User: How can a small helical binder cover a largely greasy site while satisfying the polar groups scattered through it? The target is anaerobic nitrite reductase Hb2 from Phaseoleae, and the binder is a 63-residue minibinder.

Target: MTTTLERGFSEEQEALVVKSWNVMKKNSGELGLKFFLKIFEIAPSAQKLFSFLRDSTVPLEQNPKLKPHAVSVFVMTCDSAVQLRKAGKVTVRESNLKKLGATHFRTGVANEHFEVTKFALLETIKEAVPEMWSPAMKNAWGEAYDQLVDAIKSEMKPPSS

Starting binder: MSEPEQELEEFLIFYAILFLVYLAYAFFNNSGNEEDEEKRKYFKKEYEDIKKEMEKLYKELKQ

Modelled complex:
């Protein structure tokens, strides 16, 4: 019976993430919007990045383009974090982000710069499944997100001189 | 308080957001099915639009 115990740390975190994600998927529409609204609460200027928000006169919660966009990003973030735990890597292409990342990474981008999106994610999960929320759940999702960020960063390389 | 250093820190948050949008694009780009092609095109366009806006804002900040 030691095989499960030898991988119990990793397997227990995977089980927590998979089980909670399966519950949250049922309300991904609401949760995706909440995730983005939390990001904009912390960094209101991030709204400028989205053309459909720059020209909008309606409140964010009522913008008809925000919710579908936010849901897709939220679902893909969570699915990718779950897939990374199962497959050991994310299926992410090393395409155009390499060029942009190399330019900006020369200014010292580090993992703490993803802390805002990590905080927004964890708060969204906490509010979504409070009955499952615990320090173990927080650590599991936090680690899953950190590994996702690390996997994406490893796909980004500086250009050859 | 609006400072150049605070604006640069906000760019790092923008970069994290660009990462997440790229992830959505990459996911639909790997699927290969026809239904996901519309989402792939949508997120490719969103990624390119966000990247252009970030480059514009970054140049204005550095000037």
């Amino acid at each position: 019976m030691t095989t499960t115990l030898e991988r119990g740390f990793s397997e227990e975190q995977e089980a927590l993430v998979v089980k909670s994600w399966n519950v949250m998927k049922k309300n991904s529409g609401e949760l995706g919007l909440k995730f983005f609204l939390k990001i904009f609460e912390i960094a209101p200027s991030a709204q400028k990045l989205f053309s459909f928000l720059r020209d909008s006169t309606v409140p964010l919660e009522q913008n008809p383009k925000l919710k579908p966009h936010a849901v897709s990003v939220f679902v893909m973030t969570c699915d990718s974090a779950v897939q990374l735990r199962k497959a050991g890597k994310v299926t992410v292409r090393e395409s155009n982000l390499k060029k942009l990342g190399a330019t900006h990474f020369r200014t010292g981008v580090a993992n703490e710069h993803f802390e805002v999106t990590k905080f927004a994610l964890l708060e969204t999960i906490k509010e979504a499944v409070p009955e499952m929320w615990s320090p173990a759940m927080k650590n599991a999702w936090g680690e899953a997100y950190d590994q996702l960020v690390d996997a994406i960063k490893s796909e980004m390389k500086p250009p050859s001189s | 308080m609006s400072e150049p250093e605070q604006e640069l820190e906000e760019f790092l948050i923008f970069y994290a957001i660009l990462f997440l949008v790229y992830l959505a694009y990459a996911f639909f780009n790997n699927s290969g099915n026809e239904e996901d092609e519309e989402k792939r095109k949508y997120f490719k366009k969103e990624y390119e639009d966000i990247k252009k806006e970030m480059e514009k804002l970054y140049k204005e900040l550095k000037q």

Advisor: Its nonpolar side chains have to fit the surface, and any polar group it buries needs a partner to replace water. All structures and binding effects here come from prediction, not measurement. Each trial edits the best binder so far, called the parent sequence.

User: The first trial makes L8R, L12M and F28Y in helix 1. L8 has no steady contact, L12 packs on target H113, and F28 on target M76. Is this a predicted improvement or regression?

Advisor: An improvement, and all three carry forward. M12 reaches target E112 as well as H113, Y28 grazes target S72 and M76, and R8 stays free. Methionine's flexible reach may help, but no edit can be credited alone.

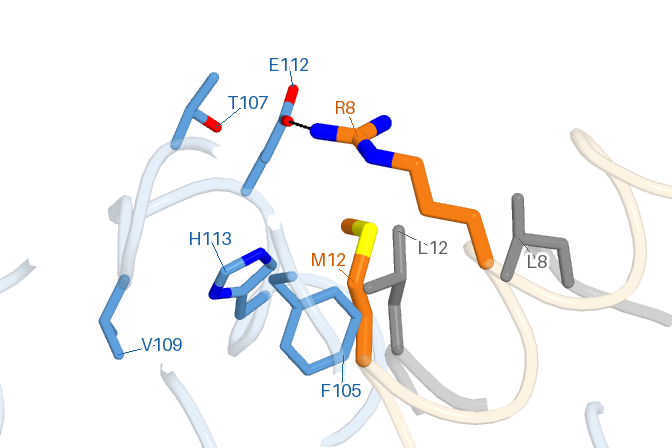
L12M and L8R near target E112 and H113, with old side chains gray, new ones orange and target residues blue. Only one of the repeated predictions is pictured each time, with dashes for its possible hydrogen bonds; the text follows the consensus of the predictions, so the two can differ.

User: Binder A16 sits against target F114 and T117. Can A16S be regarded as beneficial?

Advisor: No, it is predicted to be inconsequential, so A16 stays. Serine touches the same residues, suggesting room for a small hydroxyl but no reward for it.

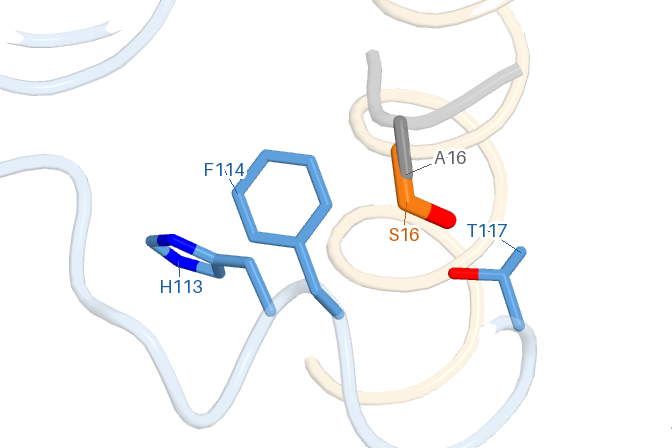
A16S beside target F114 and T117.

User: Binder E10 brushes target S45, and I13 packs on target A43 and V116. How would binding shift with E10N and I13V?

Advisor: It would probably strengthen, and both join the parent sequence. N10 hydrogen-bonds to S45, while V13 keeps isoleucine's partners. The shorter amide may suit the serine, though the two effects cannot be separated.

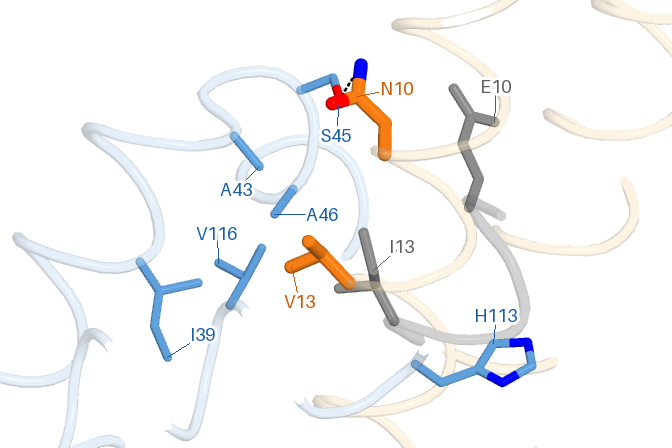
I13V and E10N with target A43, S45 and V116.

User: Binder F19 lies against target F114, V149 and I152. Does F19Q leave affinity intact?

Advisor: No, predicted affinity drops sharply, and the edit is discarded. No reliable bound arrangement emerges, plausibly because a polar amide cannot replace a large ring among greasy neighbors.

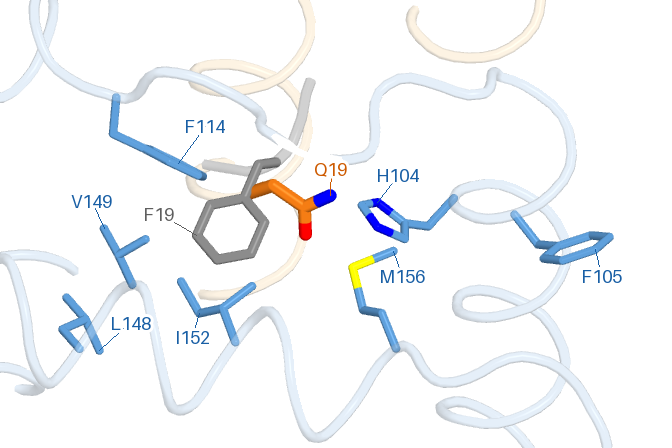
F19Q with target F114, V149 and I152.

User: Binder F27 rests on target M76. Describe the change in predicted affinity from F27Y.

Advisor: It holds steady, and the parent sequence keeps F27. Tyrosine also rests on M76, and its hydroxyl finds no evident partner in this model.

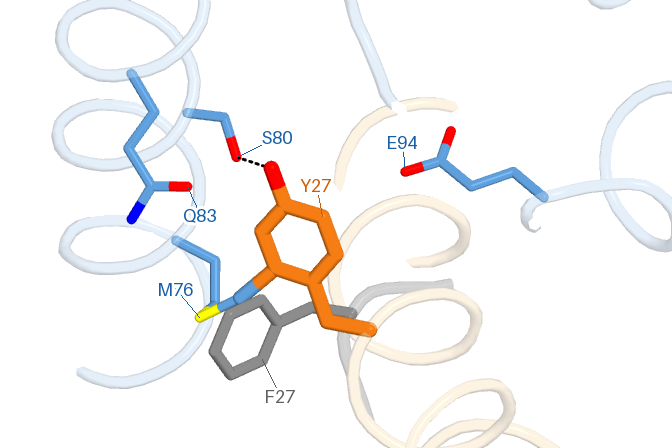
F27Y near target M76 and S80.

User: In helix 2, E46 packs on target H69. Is E46D a predicted improvement or regression?

Advisor: A large regression, so E46 stays. The complex cannot be modelled with confidence. Aspartate keeps the charge but is shorter, so reach may matter here.

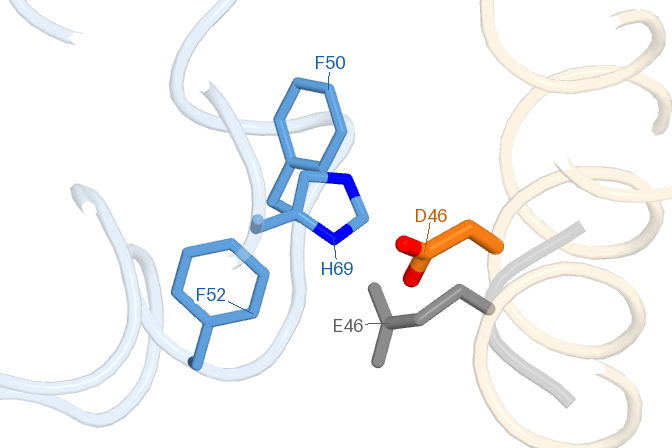
E46D near target F50, F52 and H69.

User: Binder Y15 leans on target H113. Can Y15R be regarded as beneficial?

Advisor: No, it makes little computed difference and is not kept. Arginine retains H113 and hydrogen-bonds to the side chain and backbone of target T107. Those bonds may only offset the lost ring and the cost of shedding water.

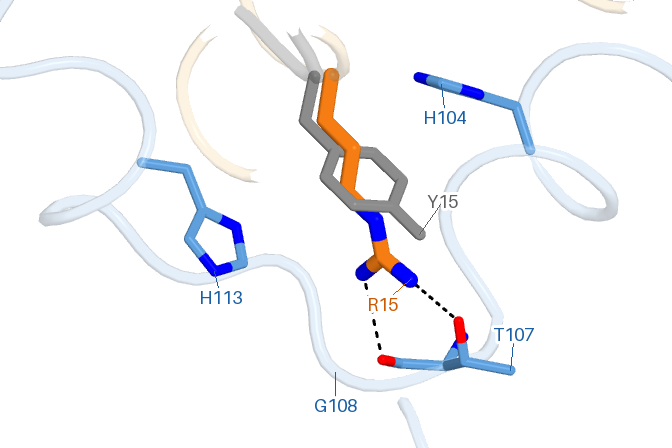
Y15R with target T107 and H113.

User: Binder V13 touches target A43 and V116. How would binding shift with V13A?

Advisor: It would likely weaken, so V13 remains. Alanine keeps V116 but loses A43, although binder N10 now touches that residue. A methyl group seems too small for a space that valine or isoleucine spans.

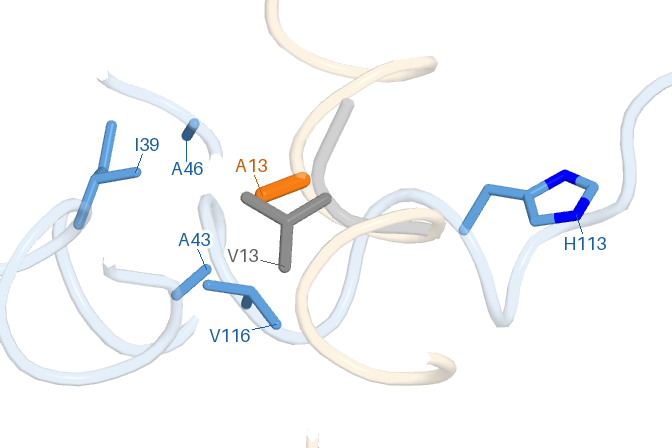
V13A with target A43 and V116.

User: Binder V21 only grazes target H69 and V73. Does V21T leave affinity intact?

Advisor: Predicted affinity actually increases, and T21 carries forward. Threonine just brushes H69. Elsewhere, binder Y22 gains target N96 and binder Y47 gains target L100, while binder A24 loses target M76. The benefit may come from a small repositioning, since threonine's own contact explains little.

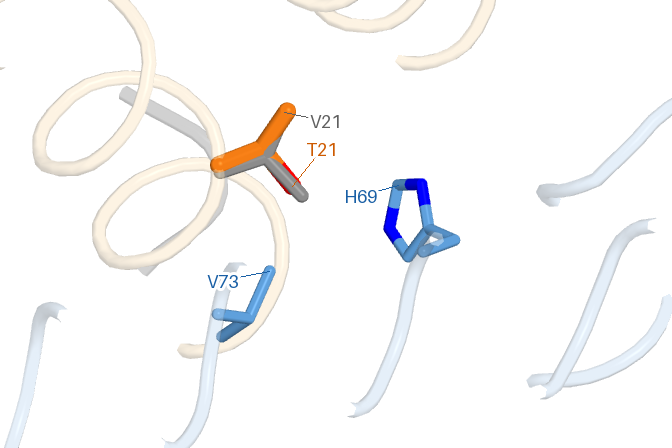
V21T near target H69 and V73.

User: Binder F19 now packs on target F114, I152 and M156, and binder E53 touches target L49 and forms a salt bridge with target R54. What happens to predicted affinity with F19Y and E53I?

Advisor: It holds steady, and neither is kept. Y19 preserves the ring's contacts and adds target V109, while I53 touches L49 and R54 without the salt bridge. Unless the effects cancel, position 19 accepts either ring and the bridge is dispensable.

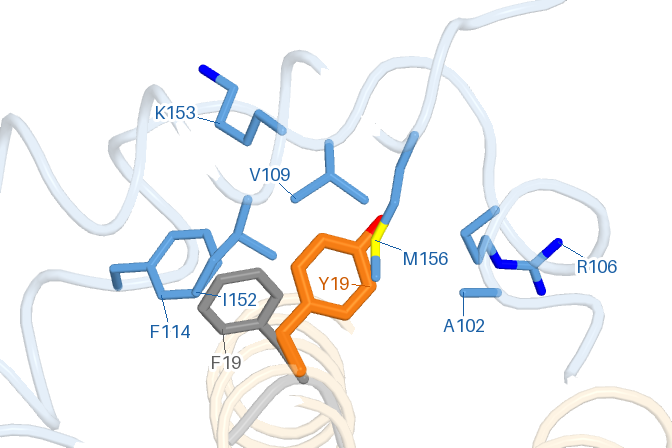
F19Y with target V109, F114, I152 and M156.

User: Binder L23 lightly touches target M76, T77, S80, L148 and I152. Binder F43 packs on target H69, S72 and V73. Are L23E and F43E together a predicted improvement or regression?

Advisor: A large regression, and both are dropped. The binder has no dependable placement. Burying carboxylates where hydrophobic side chains sat is probably costly, though either edit could be responsible.

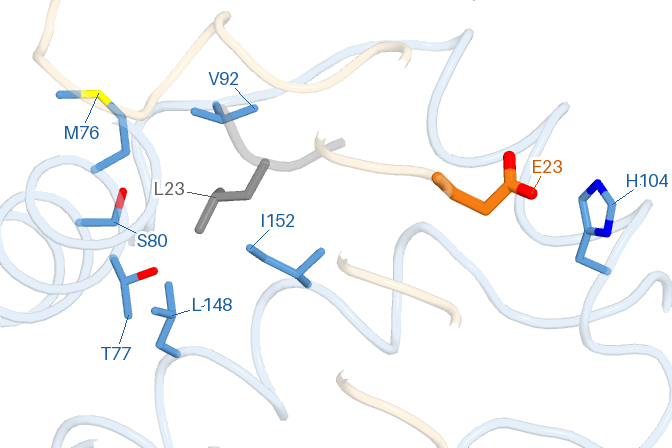
L23E, with the variant laid onto the earlier design's pose, near target M76, L148 and I152.

User: Binder T21 brushes target H69, and binder M54 brushes target L49. Can T21S with M54Q be regarded as beneficial?

Advisor: No, the pair is predicted to be strongly detrimental and is set aside. S21 has no steady contact, Q54 still grazes L49, and binder L20 loses target T117. Such modest changes do not explain so large a fall.

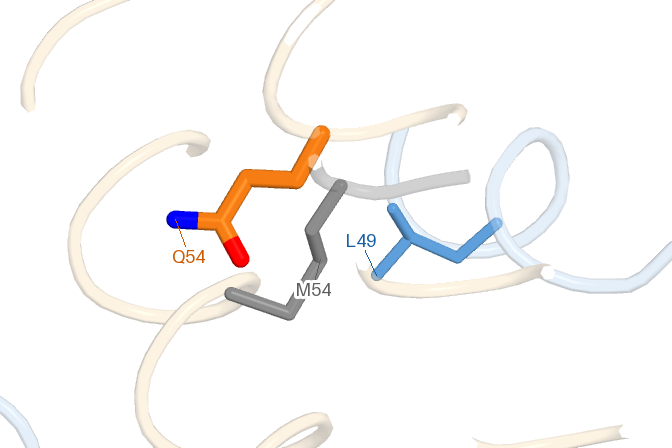
M54Q beside target L49.

User: Binder A16 touches target F114 and T117, I17 touches target L49 and F50, and Y47 touches target L100. How would binding shift with A16E, I17V and Y47Q?

Advisor: It would probably not shift, so the parent sequence stands. E16 hydrogen-bonds to target N111 and T117 and to the backbone from E115 to T117. V17 keeps isoleucine's partners, while Q47 loses its hold on the target. The new bonds may be balancing lost packing.

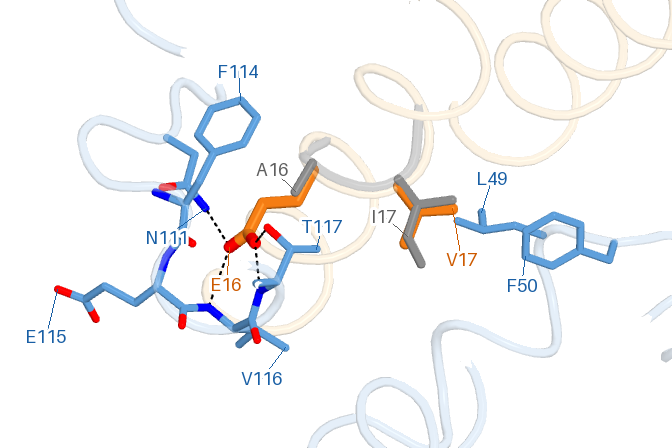
A16E and I17V with target L49, F50, N111 and T117.

User: F27Y returns, now in a parent sequence containing T21. Binder F27 still rests on target M76. Is affinity left intact?

Advisor: Predicted affinity increases, and Y27 is adopted. The ring packs on M76 and target D79, and the tyrosine hydrogen-bonds to D79. That bond was absent from the earlier F27Y model, so T21 may favor a placement that brings the hydroxyl within reach.

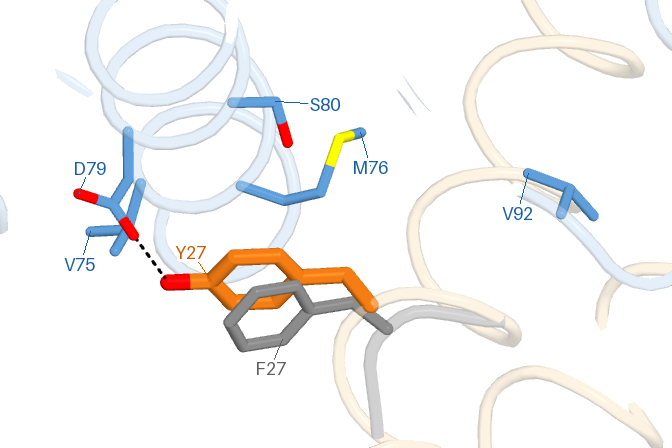
F27Y with target M76 and D79.

User: Binder Y28 now packs on target S72 and hydrogen-bonds to its backbone. Describe the change in predicted affinity from Y28R.

Advisor: It falls steeply, so Y28 stays. Arginine makes no steady contact, and binder L23 and A24 both lose target M76. An aromatic ring here probably helps seat this end of helix 1.

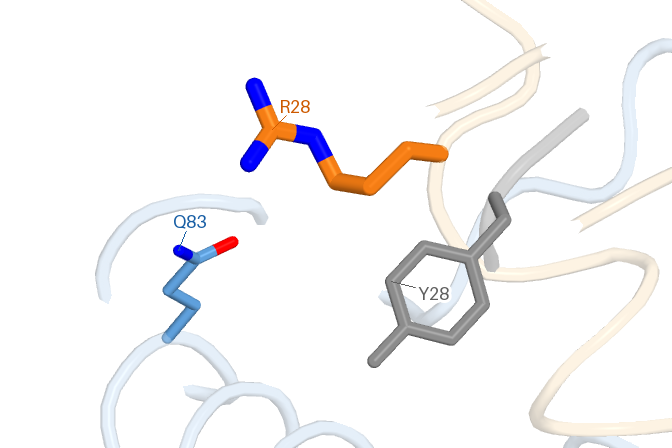
Y28R, with the old binder laid onto the new pose, near target Q83.

User: Binder M12 packs on target E112 and H113, Y42 packs on and hydrogen-bonds to target H69, and I50 lies on target L49 and F50. Are M12E, Y42F and I50E a predicted improvement or regression?

Advisor: A large regression, and none is retained. No trustworthy complex emerges. Charge repulsion near E112, a missing hydroxyl for H69 and an acid on a greasy patch are all possible causes.

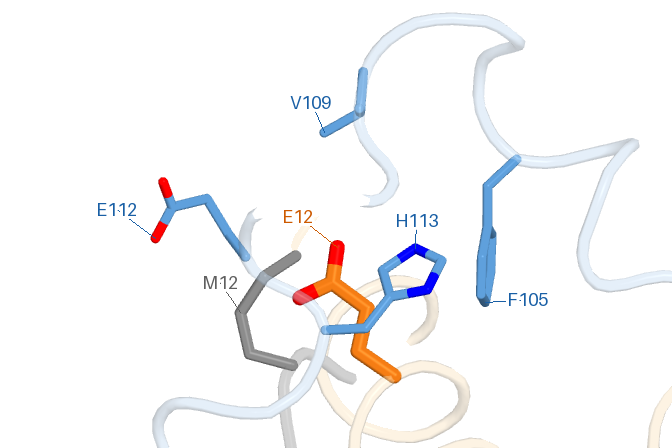
M12E near target E112 and H113.

User: Binder E46 now skims target F50, F52 and H69. Can E46Q be regarded as beneficial?

Advisor: No, the predicted effect is negligible, and E46 remains. Glutamine packs on H69. Given the result with aspartate, length appears to matter more here than charge.

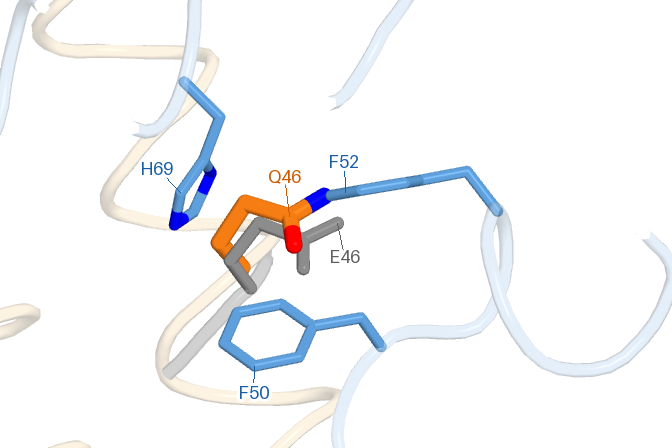
E46Q with target F50, F52 and H69.

User: Binder Y25 grazes target N96, K39 grazes target S72, and E48 has no steady contact. How would binding shift with Y25S, K39L and E48I?

Advisor: It would probably not shift, and none carries forward. L39 still grazes S72, while S25 and I48 make no lasting contact. These positions seem too peripheral to matter much.

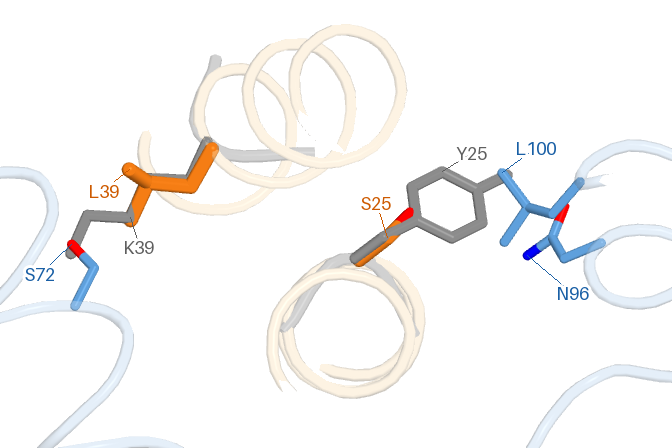
K39L and Y25S near target S72 and N96.

User: Which design is best overall?

Advisor: The one carrying L8R, E10N, L12M, I13V, V21T, F27Y and F28Y. It is predicted to bind far better than the start, through a confidently modelled interface.

Final binder: MSEPEQERENFMVFYAILFLTYLAYAYYNNSGNEEDEEKRKYFKKEYEDIKKEMEKLYKELKQ

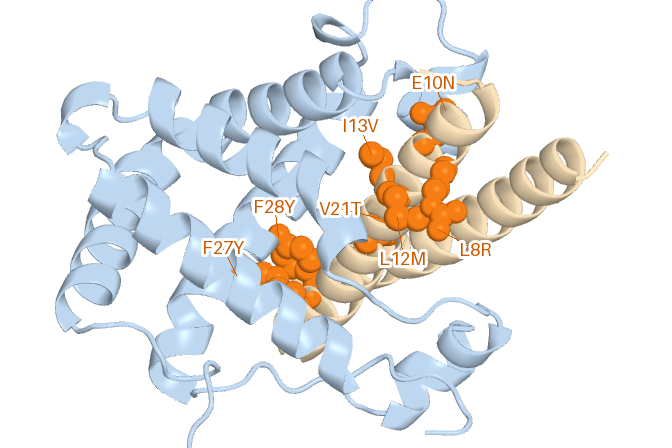
The whole final complex, with the target pale blue, the binder pale orange and side chains that differ from the start as orange spheres.

User: What does this target want from a binder?

Advisor: The predictions favor a hydrophobic face on helix 1. That means an aromatic ring at binder position 19 against target F114, and more bulk than alanine at 13, where valine bridges target A43 and V116. Binder L23, F43 and I50 also cover largely nonpolar surface, although they were only changed alongside other edits.

Around that core, the favored design pairs polar groups with specific partners: binder N10 with target S45, Y27 with target D79, Y28 with the target's S72 backbone, and Y42 with target H69. Threonine is favored at binder position 21, and may be what makes Y27 useful. Position 46 appears to need the length of glutamate or glutamine.

The predictions argue against glutamine at 19, arginine at 28, aspartate at 46 and combinations that put acids on the greasy patches. Extra hydrogen bonds from positions 15 and 16 bring no net predicted gain in the variants tried, so a new bond is worth judging against the packing it may cost.